# A minibinder against a Streptomycetaceae acyl-CoA thioesterase

The site on this acyl-CoA thioesterase from Streptomycetaceae poses a mixed chemical problem. An exposed strand edge offers backbone groups that need well-aligned hydrogen bonds, while the neighboring helix sets aromatic and aliphatic side chains among polar and acidic ones. A binder has to cover nonpolar surface without leaving buried polar groups unpaired.

Target sequence: MTPADAPATAVGTVRRRIEHVDTDASGVVHFSRYVSLLETFVLDHFEEHGAGLARIAELGADLAVTELTVRYRRPGAYRDPIVGEVVVEHVGAARVRVAASLLREETNGSRTELASGTLTFAAVHPTTGGPVPLPPTVRHTLKGITPDAARHDTAAH

Starting minibinder, 89 residues: MPVYVRTVRSTPEKIVFDVRFGELTAYAVYRGGEVDFTVYWPDGRKVRIYGPAPPMDTHRERHAHLRERAKRFIRFIASVPRFRDWGAR

This is the structural model for those sequences.
Amino acid sequence: MTPADAPATAVGTVRRRIEHVDTDASGVVHFSRYVSLLETFVLDHFEEHGAGLARIAELGADLAVTELTVRYRRPGAYRDPIVGEVVVEHVGAARVRVAASLLREETNGSRTELASGTLTFAAVHPTTGGPVPLPPTVRHTLKGITPDAARHDTAAH
Amino acid sequence: MPVYVRTVRSTPEKIVFDVRFGELTAYAVYRGGEVDFTVYWPDGRKVRIYGPAPPMDTHRERHAHLRERAKRFIRFIASVPRFRDWGAR
Repeated sequence: MTPADAPATAVGTVRRRIEHVDTDASGVVHFSRYVSLLETFVLDHFEEHGAGLARIAELGADLAVTELTVRYRRPGAYRDPIVGEVVVEHVGAARVRVAASLLREETNGSRTELASGTLTFAAVHPTTGGPVPLPPTVRHTLKGITPDAARHDTAAH
Repeated sequence: MPVYVRTVRSTPEKIVFDVRFGELTAYAVYRGGEVDFTVYWPDGRKVRIYGPAPPMDTHRERHAHLRERAKRFIRFIASVPRFRDWGAR
């Protein structure tokens, strides 16, 4: 599932601008920076819902990325206005799978996809790195913003 | 710490590097106008990034560019806190 396929209420939206640190000397985004940008969008989305890294740390856990796949399609440039779209696809006992897209907002208001990807996080012990369950309040929060939960919340059943 | 790069194949149609940095291994592939980088940890974690190759005038330029990108990428991935090897400490 991609953010474009999810109900609007399940999609987090984060706005940023391509900064100089994101670009090479020609002003074009280094492809490796898409990894960082997509991660930033995902973590911002978690933070906005009270499931950010600081909250997870308060509850005795941390997140590690176990798998990440990114497809980049088009180059971004310095000062491009960008929108991140984020969907929490699946929340397990100790893992979270998230889809994210990086889009450039064009002057006519349309959006052009620059990159998209899927990130899988595992909850880990902050000192040892060993697997732990997601803290229950974090797990509950993230499940509440998945596409299935959003359809249930907005549908008359 | 150095990045080791071994050229597995290098033709105008296909370029493949085997890359190593500490415990990390990676494969960097150019084929059909696309580049595909995958980095692996010993415990099976992985990161993949793929997409269109930037235009280059010559095979020599493309080879050098891809080699440098692969080295930068494996170092970058090793530095990301969310990817660090918690069990190696």

Every structure and outcome here is computed, with nothing measured in a lab.

At the start, the binder's fifth strand pairs with the target strand from Thr66 to Tyr72. The binder's helix lies over target Phe31 and Ser32, and its C-terminal loop reaches target Glu39 and Asp62. Each design is made from the running best and compared with it, and only improvements are carried forward.

## The end of the paired strand and the C-terminal loop

In design 1, the p.Gly51Val and p.Trp86Met variant, the binder's predicted hold on the target is far weaker. Val51 rests against target Phe31 and Tyr72 where glycine made little contact, but neighboring Pro52 loses its backbone hydrogen bond to target Tyr72. Met86 only grazes the target, whereas tryptophan covered its Asp62, Val124 and Gly129. A disturbed strand, lost aromatic surface or both could be responsible.

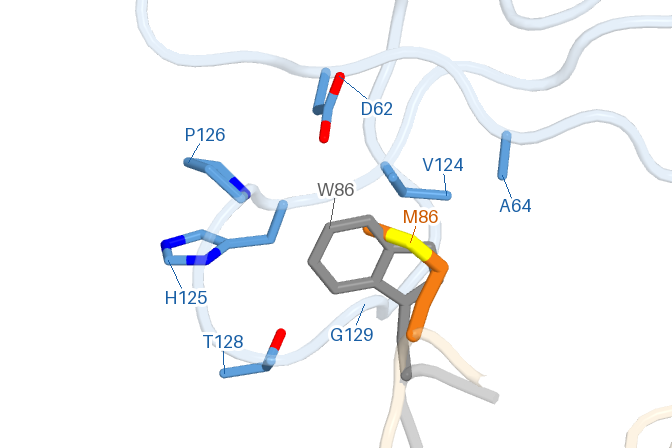
The p.Trp86Met site, with the old side chain gray, the new one orange and target residues, including Asp62, Ala64, Val124 and Gly129, blue. These views use one predicted model apiece and draw its polar contacts as dashes; the text counts only contacts that most of the models share.

The p.Arg69Gln and p.Phe83Ala changes of design 2 are predicted to be about neutral for binding. Gln69 stays against target Phe31 and adds a hydrogen bond to target His30. Ala83 gives up the ring's packing against target Val35, Val65 and Leu68. A gain may offset a loss, or both may matter little.

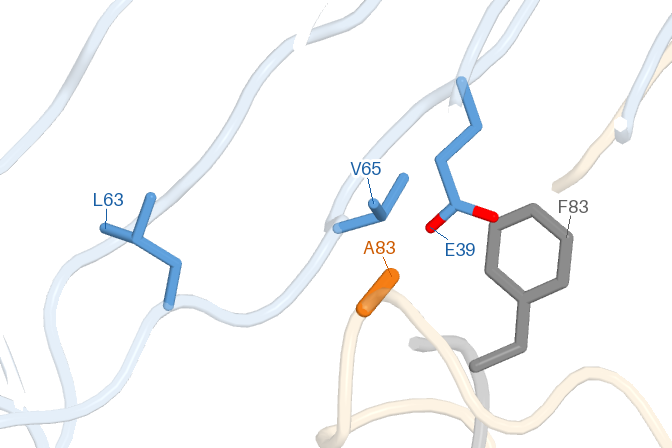
The p.Phe83Ala site with target Glu39, Leu63 and Val65, the old binder laid onto the new pose.

After p.Pro52Gly and p.Arg69His in design 3, the computed affinity is far lower. Pro52 sat against target Tyr72 and Arg73, with a backbone hydrogen bond to the former, while glycine just brushes Tyr72. His69 has no lasting contact, and binder Phe73 also leaves target Phe31. Both strand and helix lose contacts, so neither mutation can be singled out.

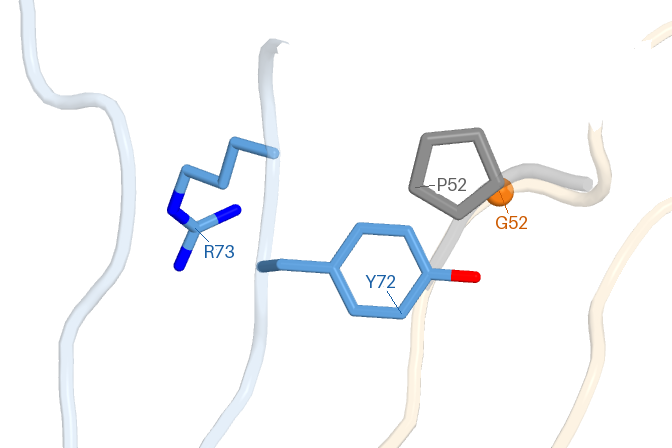
The p.Pro52Gly site beside target Tyr72 and Arg73.

In design 4, p.Pro52Ser within the binding region is predicted to disfavor binding. Serine likewise keeps only a faint touch on target Tyr72. This lone mutation shows that the proline contributes, probably because its ring both restrains the backbone and supplies a compact nonpolar surface.

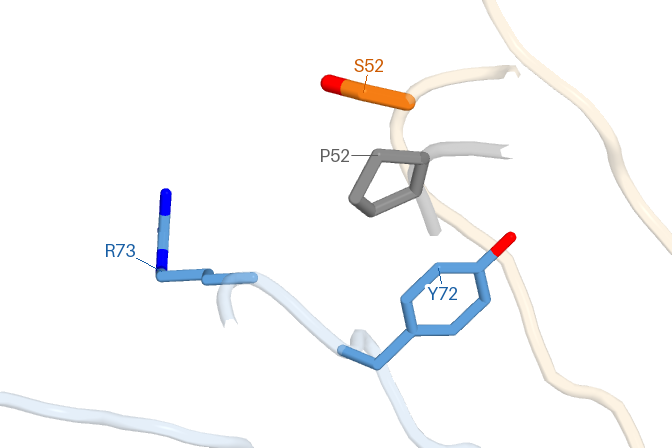
The p.Pro52Ser site beside target Tyr72 and Arg73.

## Between the target's strand and helix

In design 5, the p.Val47Tyr and p.Ile49Phe variant, the modelled hold is essentially unchanged. Tyr47 keeps valine's contact with target Leu68 and hydrogen-bonds to the backbone of target Val65. Phe49 trades target Phe31 and Tyr72 for Val35 and Leu68, while binder Lys46 loses its backbone pairing with target Thr66. The larger rings seem to redistribute contacts without net benefit.

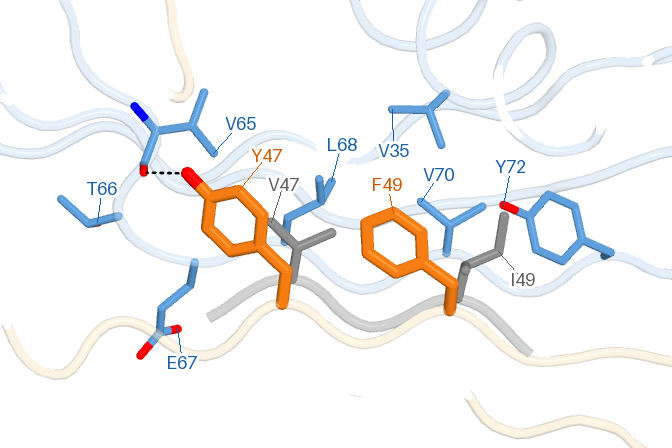
The p.Val47Tyr and p.Ile49Phe sites with target Val35, Val65, Leu68, Val70 and Tyr72.

The p.Arg72Glu and p.Val80Phe changes of design 6 help predicted binding. Glu72 hydrogen-bonds to target His30, which arginine scarcely reached. Phe80 spreads over Val35, Ser36 and Glu39 of the target helix, where valine only skimmed Glu39. Either the polar pairing or the added burial could explain the gain, and both mutations enter the running best.

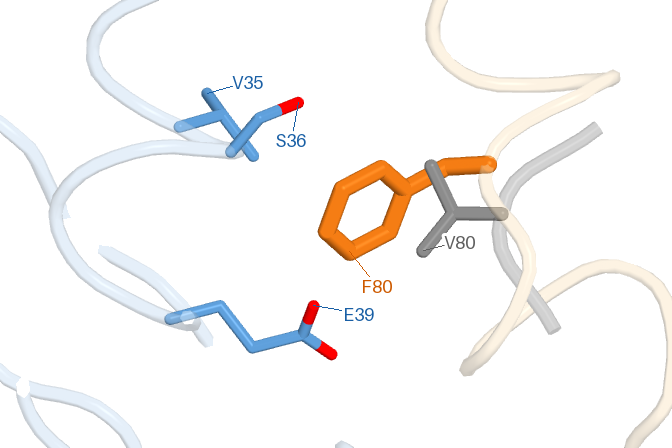
The p.Val80Phe site with target Val35, Ser36 and Glu39.

After p.Arg82Met in design 7, the expected affinity is about the same. The binder loop loses arginine's salt bridge to target Asp62 and its hydrogen bond to the target Leu63 backbone. Methionine instead nestles against target Leu63, Ala64 and Phe121, and pairs through its backbone with target Val65. Packing by a long, flexible side chain apparently can stand in for the charge.

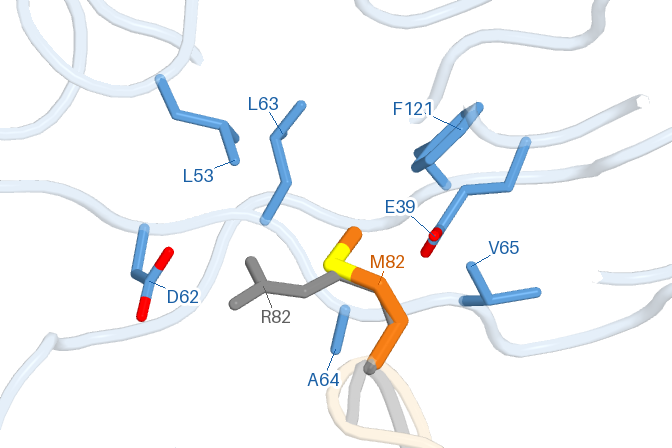
The p.Arg82Met site with target Glu39, Asp62, Leu63, Ala64, Val65 and Phe121.

In design 8, p.Val47Trp in the paired strand and p.Arg89Thr at the C terminus are predicted to disfavor binding. Trp47 adds contact with target Val65 and Glu67, and position 89 has no stable contact before or after. Binder Pro52 loses its backbone hydrogen bond, and Arg82 switches its salt bridge from target Asp62 to Glu39. The bulky indole may shift the binder's seating, although its effect is not isolated.

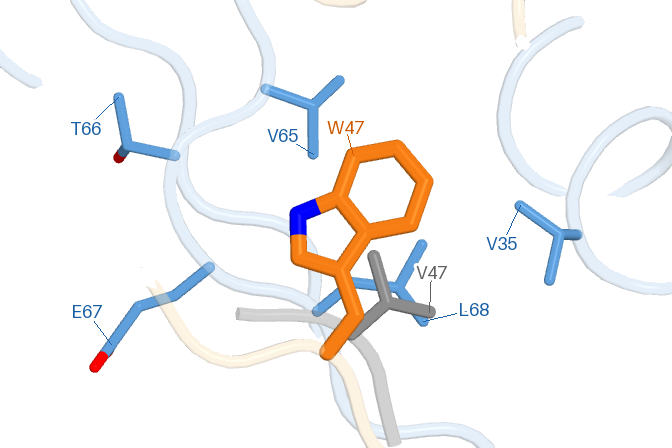
The p.Val47Trp site with target Val35 and Val65 through Leu68.

## The strand edge and its flanks

In design 9, the p.Pro52Phe and p.Ala88Gln variant, the predicted hold is far weaker. Phe52 still meets target Tyr72 but loses the backbone hydrogen bond and the contact with target Arg73. Position 88 stays clear of the target, while binder Glu72 loses its hydrogen bond to target His30. Given the serine result, removing proline is the likelier cause.

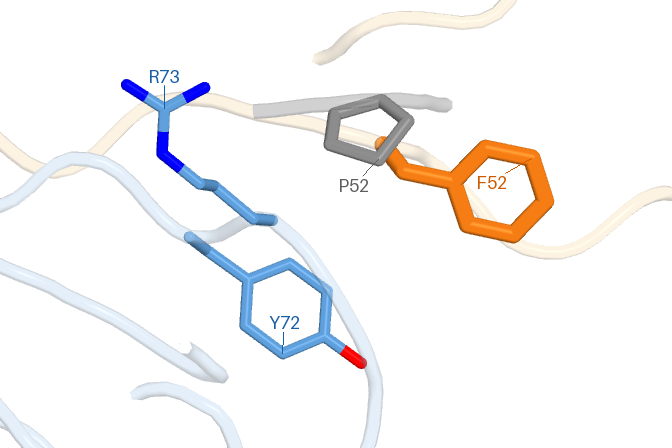
The p.Pro52Phe site beside target Tyr72 and Arg73.

The p.Phe73Leu and p.Arg82Glu changes of design 10 hurt modelled binding. Leu73 keeps target Phe31 but no longer reaches Ser32. Glu82 forfeits the salt bridge to target Asp62 and puts a negative charge near target Glu39. Repulsion is a plausible cause, though reduced packing by the helix may share in it.

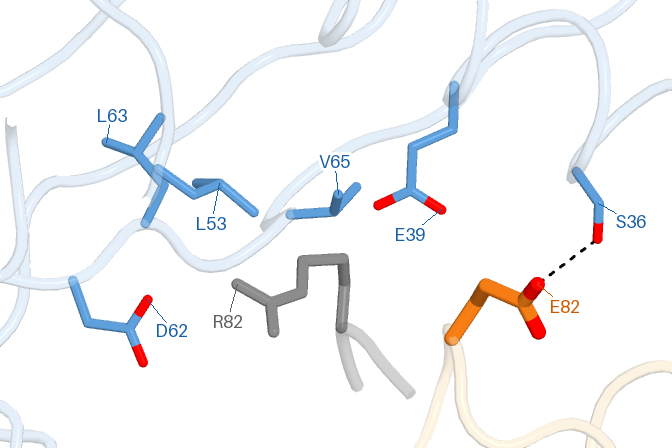
The p.Arg82Glu site with target Glu39, Asp62, Leu63 and Val65.

After p.Glu34Pro and p.Arg48Tyr in design 11, the computed affinity is much lower. Tyr48 preserves arginine's backbone pairing with target Leu68 and Val70 and its contact with Thr69. Pro34 removes the salt bridge to target Arg71 and, lacking an amide hydrogen, may distort the binder's fourth strand. That makes it the stronger suspect, without proving it.

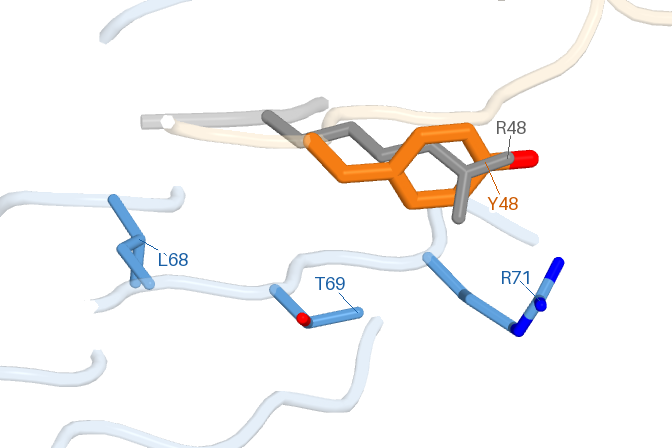
The p.Arg48Tyr site with target Leu68, Thr69 and Arg71.

In design 12, p.Arg48Gln and p.Tyr50Ile within the paired strand have a roughly neutral influence on predicted binding. Both positions retain their backbone hydrogen bonds. Gln48 still lies against target Thr69, while Ile50 keeps only target Arg71 among tyrosine's packing partners. The backbone appears to matter more here than the side chains.

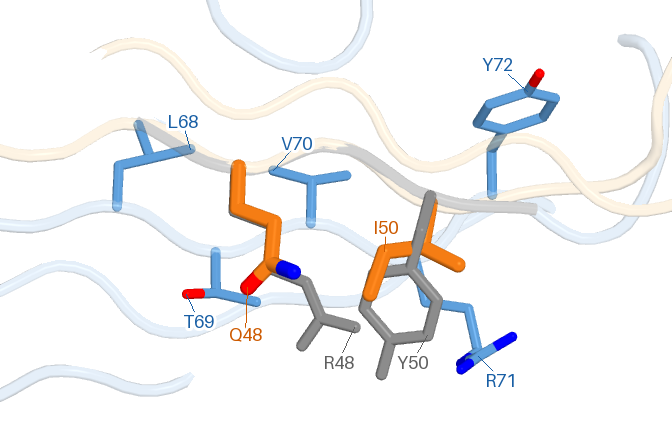
The p.Arg48Gln and p.Tyr50Ile sites along target Leu68 through Tyr72.

## The face over the target helix and the adjoining strand

In design 13, the p.Phe37Ile variant, the binder's predicted hold is stronger. Isoleucine touches target Phe31 just as phenylalanine did, while binder Glu72 gains packing against target His30 and binder Phe73 against target Val35. The smaller, strand-favoring residue may let the helix settle more closely. Pro52 loses its backbone hydrogen bond, so that bond alone is unlikely to explain proline's value. This design becomes the running best.

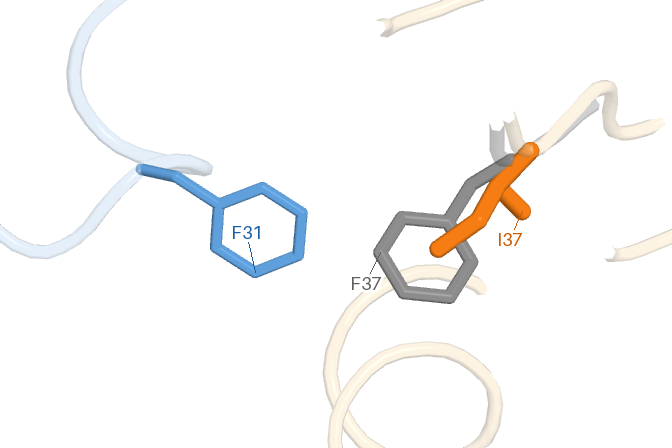
The p.Phe37Ile site beside target Phe31.

The p.Trp41His and p.Ile77Met changes of design 14 help computed binding. Position 41 has no persistent target contact in either form, and Met77 only just reaches target Val35. Binder Arg82 moves its salt bridge from target Asp62 to Glu39, but a similar switch accompanies the decline in design 8. The contacts do not clearly explain the gain. Both mutations are carried forward.

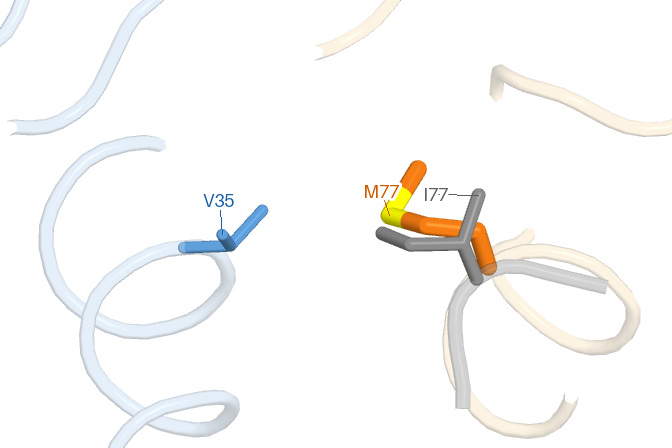
The p.Ile77Met site beside target Val35.

After p.Ile49Met and p.Arg82Tyr in design 15, the expected affinity is far lower. Met49 keeps isoleucine's partners and adds target Tyr34. Tyr82 retains backbone pairing with target Val65 but loses the salt bridge to Glu39 and contact with Leu43, Leu63 and Ala64. Binder Trp86 also loses a hydrogen bond to target Asp62. A rigid ring may fit poorly where flexible arginine and methionine are accommodated, though Met49 could also carry a cost.

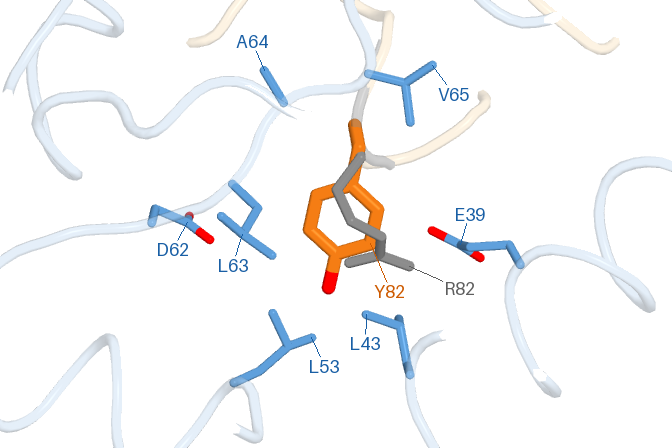
The p.Arg82Tyr site with target Glu39, Leu43, Leu53 and Asp62 through Val65.

In design 16, p.Tyr50Trp within the binding region is predicted to have little influence on binding. Trp50 keeps the backbone hydrogen bonds to target Val70 and Tyr72 and leans on Arg71, but drops tyrosine's packing against Thr69 and Val70. As with isoleucine, intact strand pairing seems to suffice.

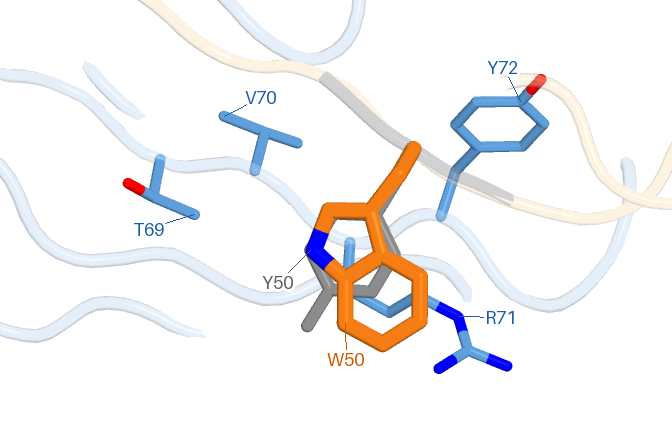
The p.Tyr50Trp site along target Thr69 through Tyr72.

## The whole interface

The overall best is design 14, which carries p.Phe37Ile, p.Trp41His, p.Arg72Glu, p.Ile77Met and p.Val80Phe. Its predicted binding is far better than that of the start, and its interface is modelled with confidence.

Final sequence: MPVYVRTVRSTPEKIVFDVRFGELTAYAVYRGGEVDITVYHPDGRKVRIYGPAPPMDTHRERHAHLRERAKEFIRFMASFPRFRDWGAR

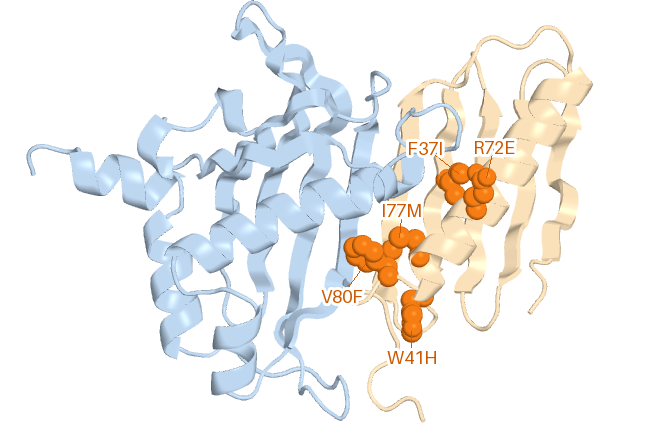
The final complex, with the target pale blue, the binder pale orange and side chains that differ from the start as orange spheres.

The predictions favor a binder strand whose positions 46, 48 and 50 pair through the backbone with target Thr66 to Tyr72. Side chains at 48 and 50 have some latitude, while enlarging nonpolar Val47 and Ile49 brings no gain in the combinations tried. Proline is preferred at 52. Gly51 and Glu34, the partner of target Arg71, look worth keeping, though the evidence comes from paired mutations.

Over the target helix, the predictions favor isoleucine over phenylalanine at binder position 37. The best design also places phenylalanines at 73, 76 and 80 across target Phe31 to Glu39, and a hydrogen-bonding glutamate at 72 beside target His30. In the binder loop, the favored arrangement has a long, flexible side chain at 82 and a broad aromatic one at 86, against target Asp62 and Val124. The predictions argue against replacing Pro52 and, less certainly, against an acid or a ring at 82, tryptophan at 47, proline at 34 or a smaller side chain at 86.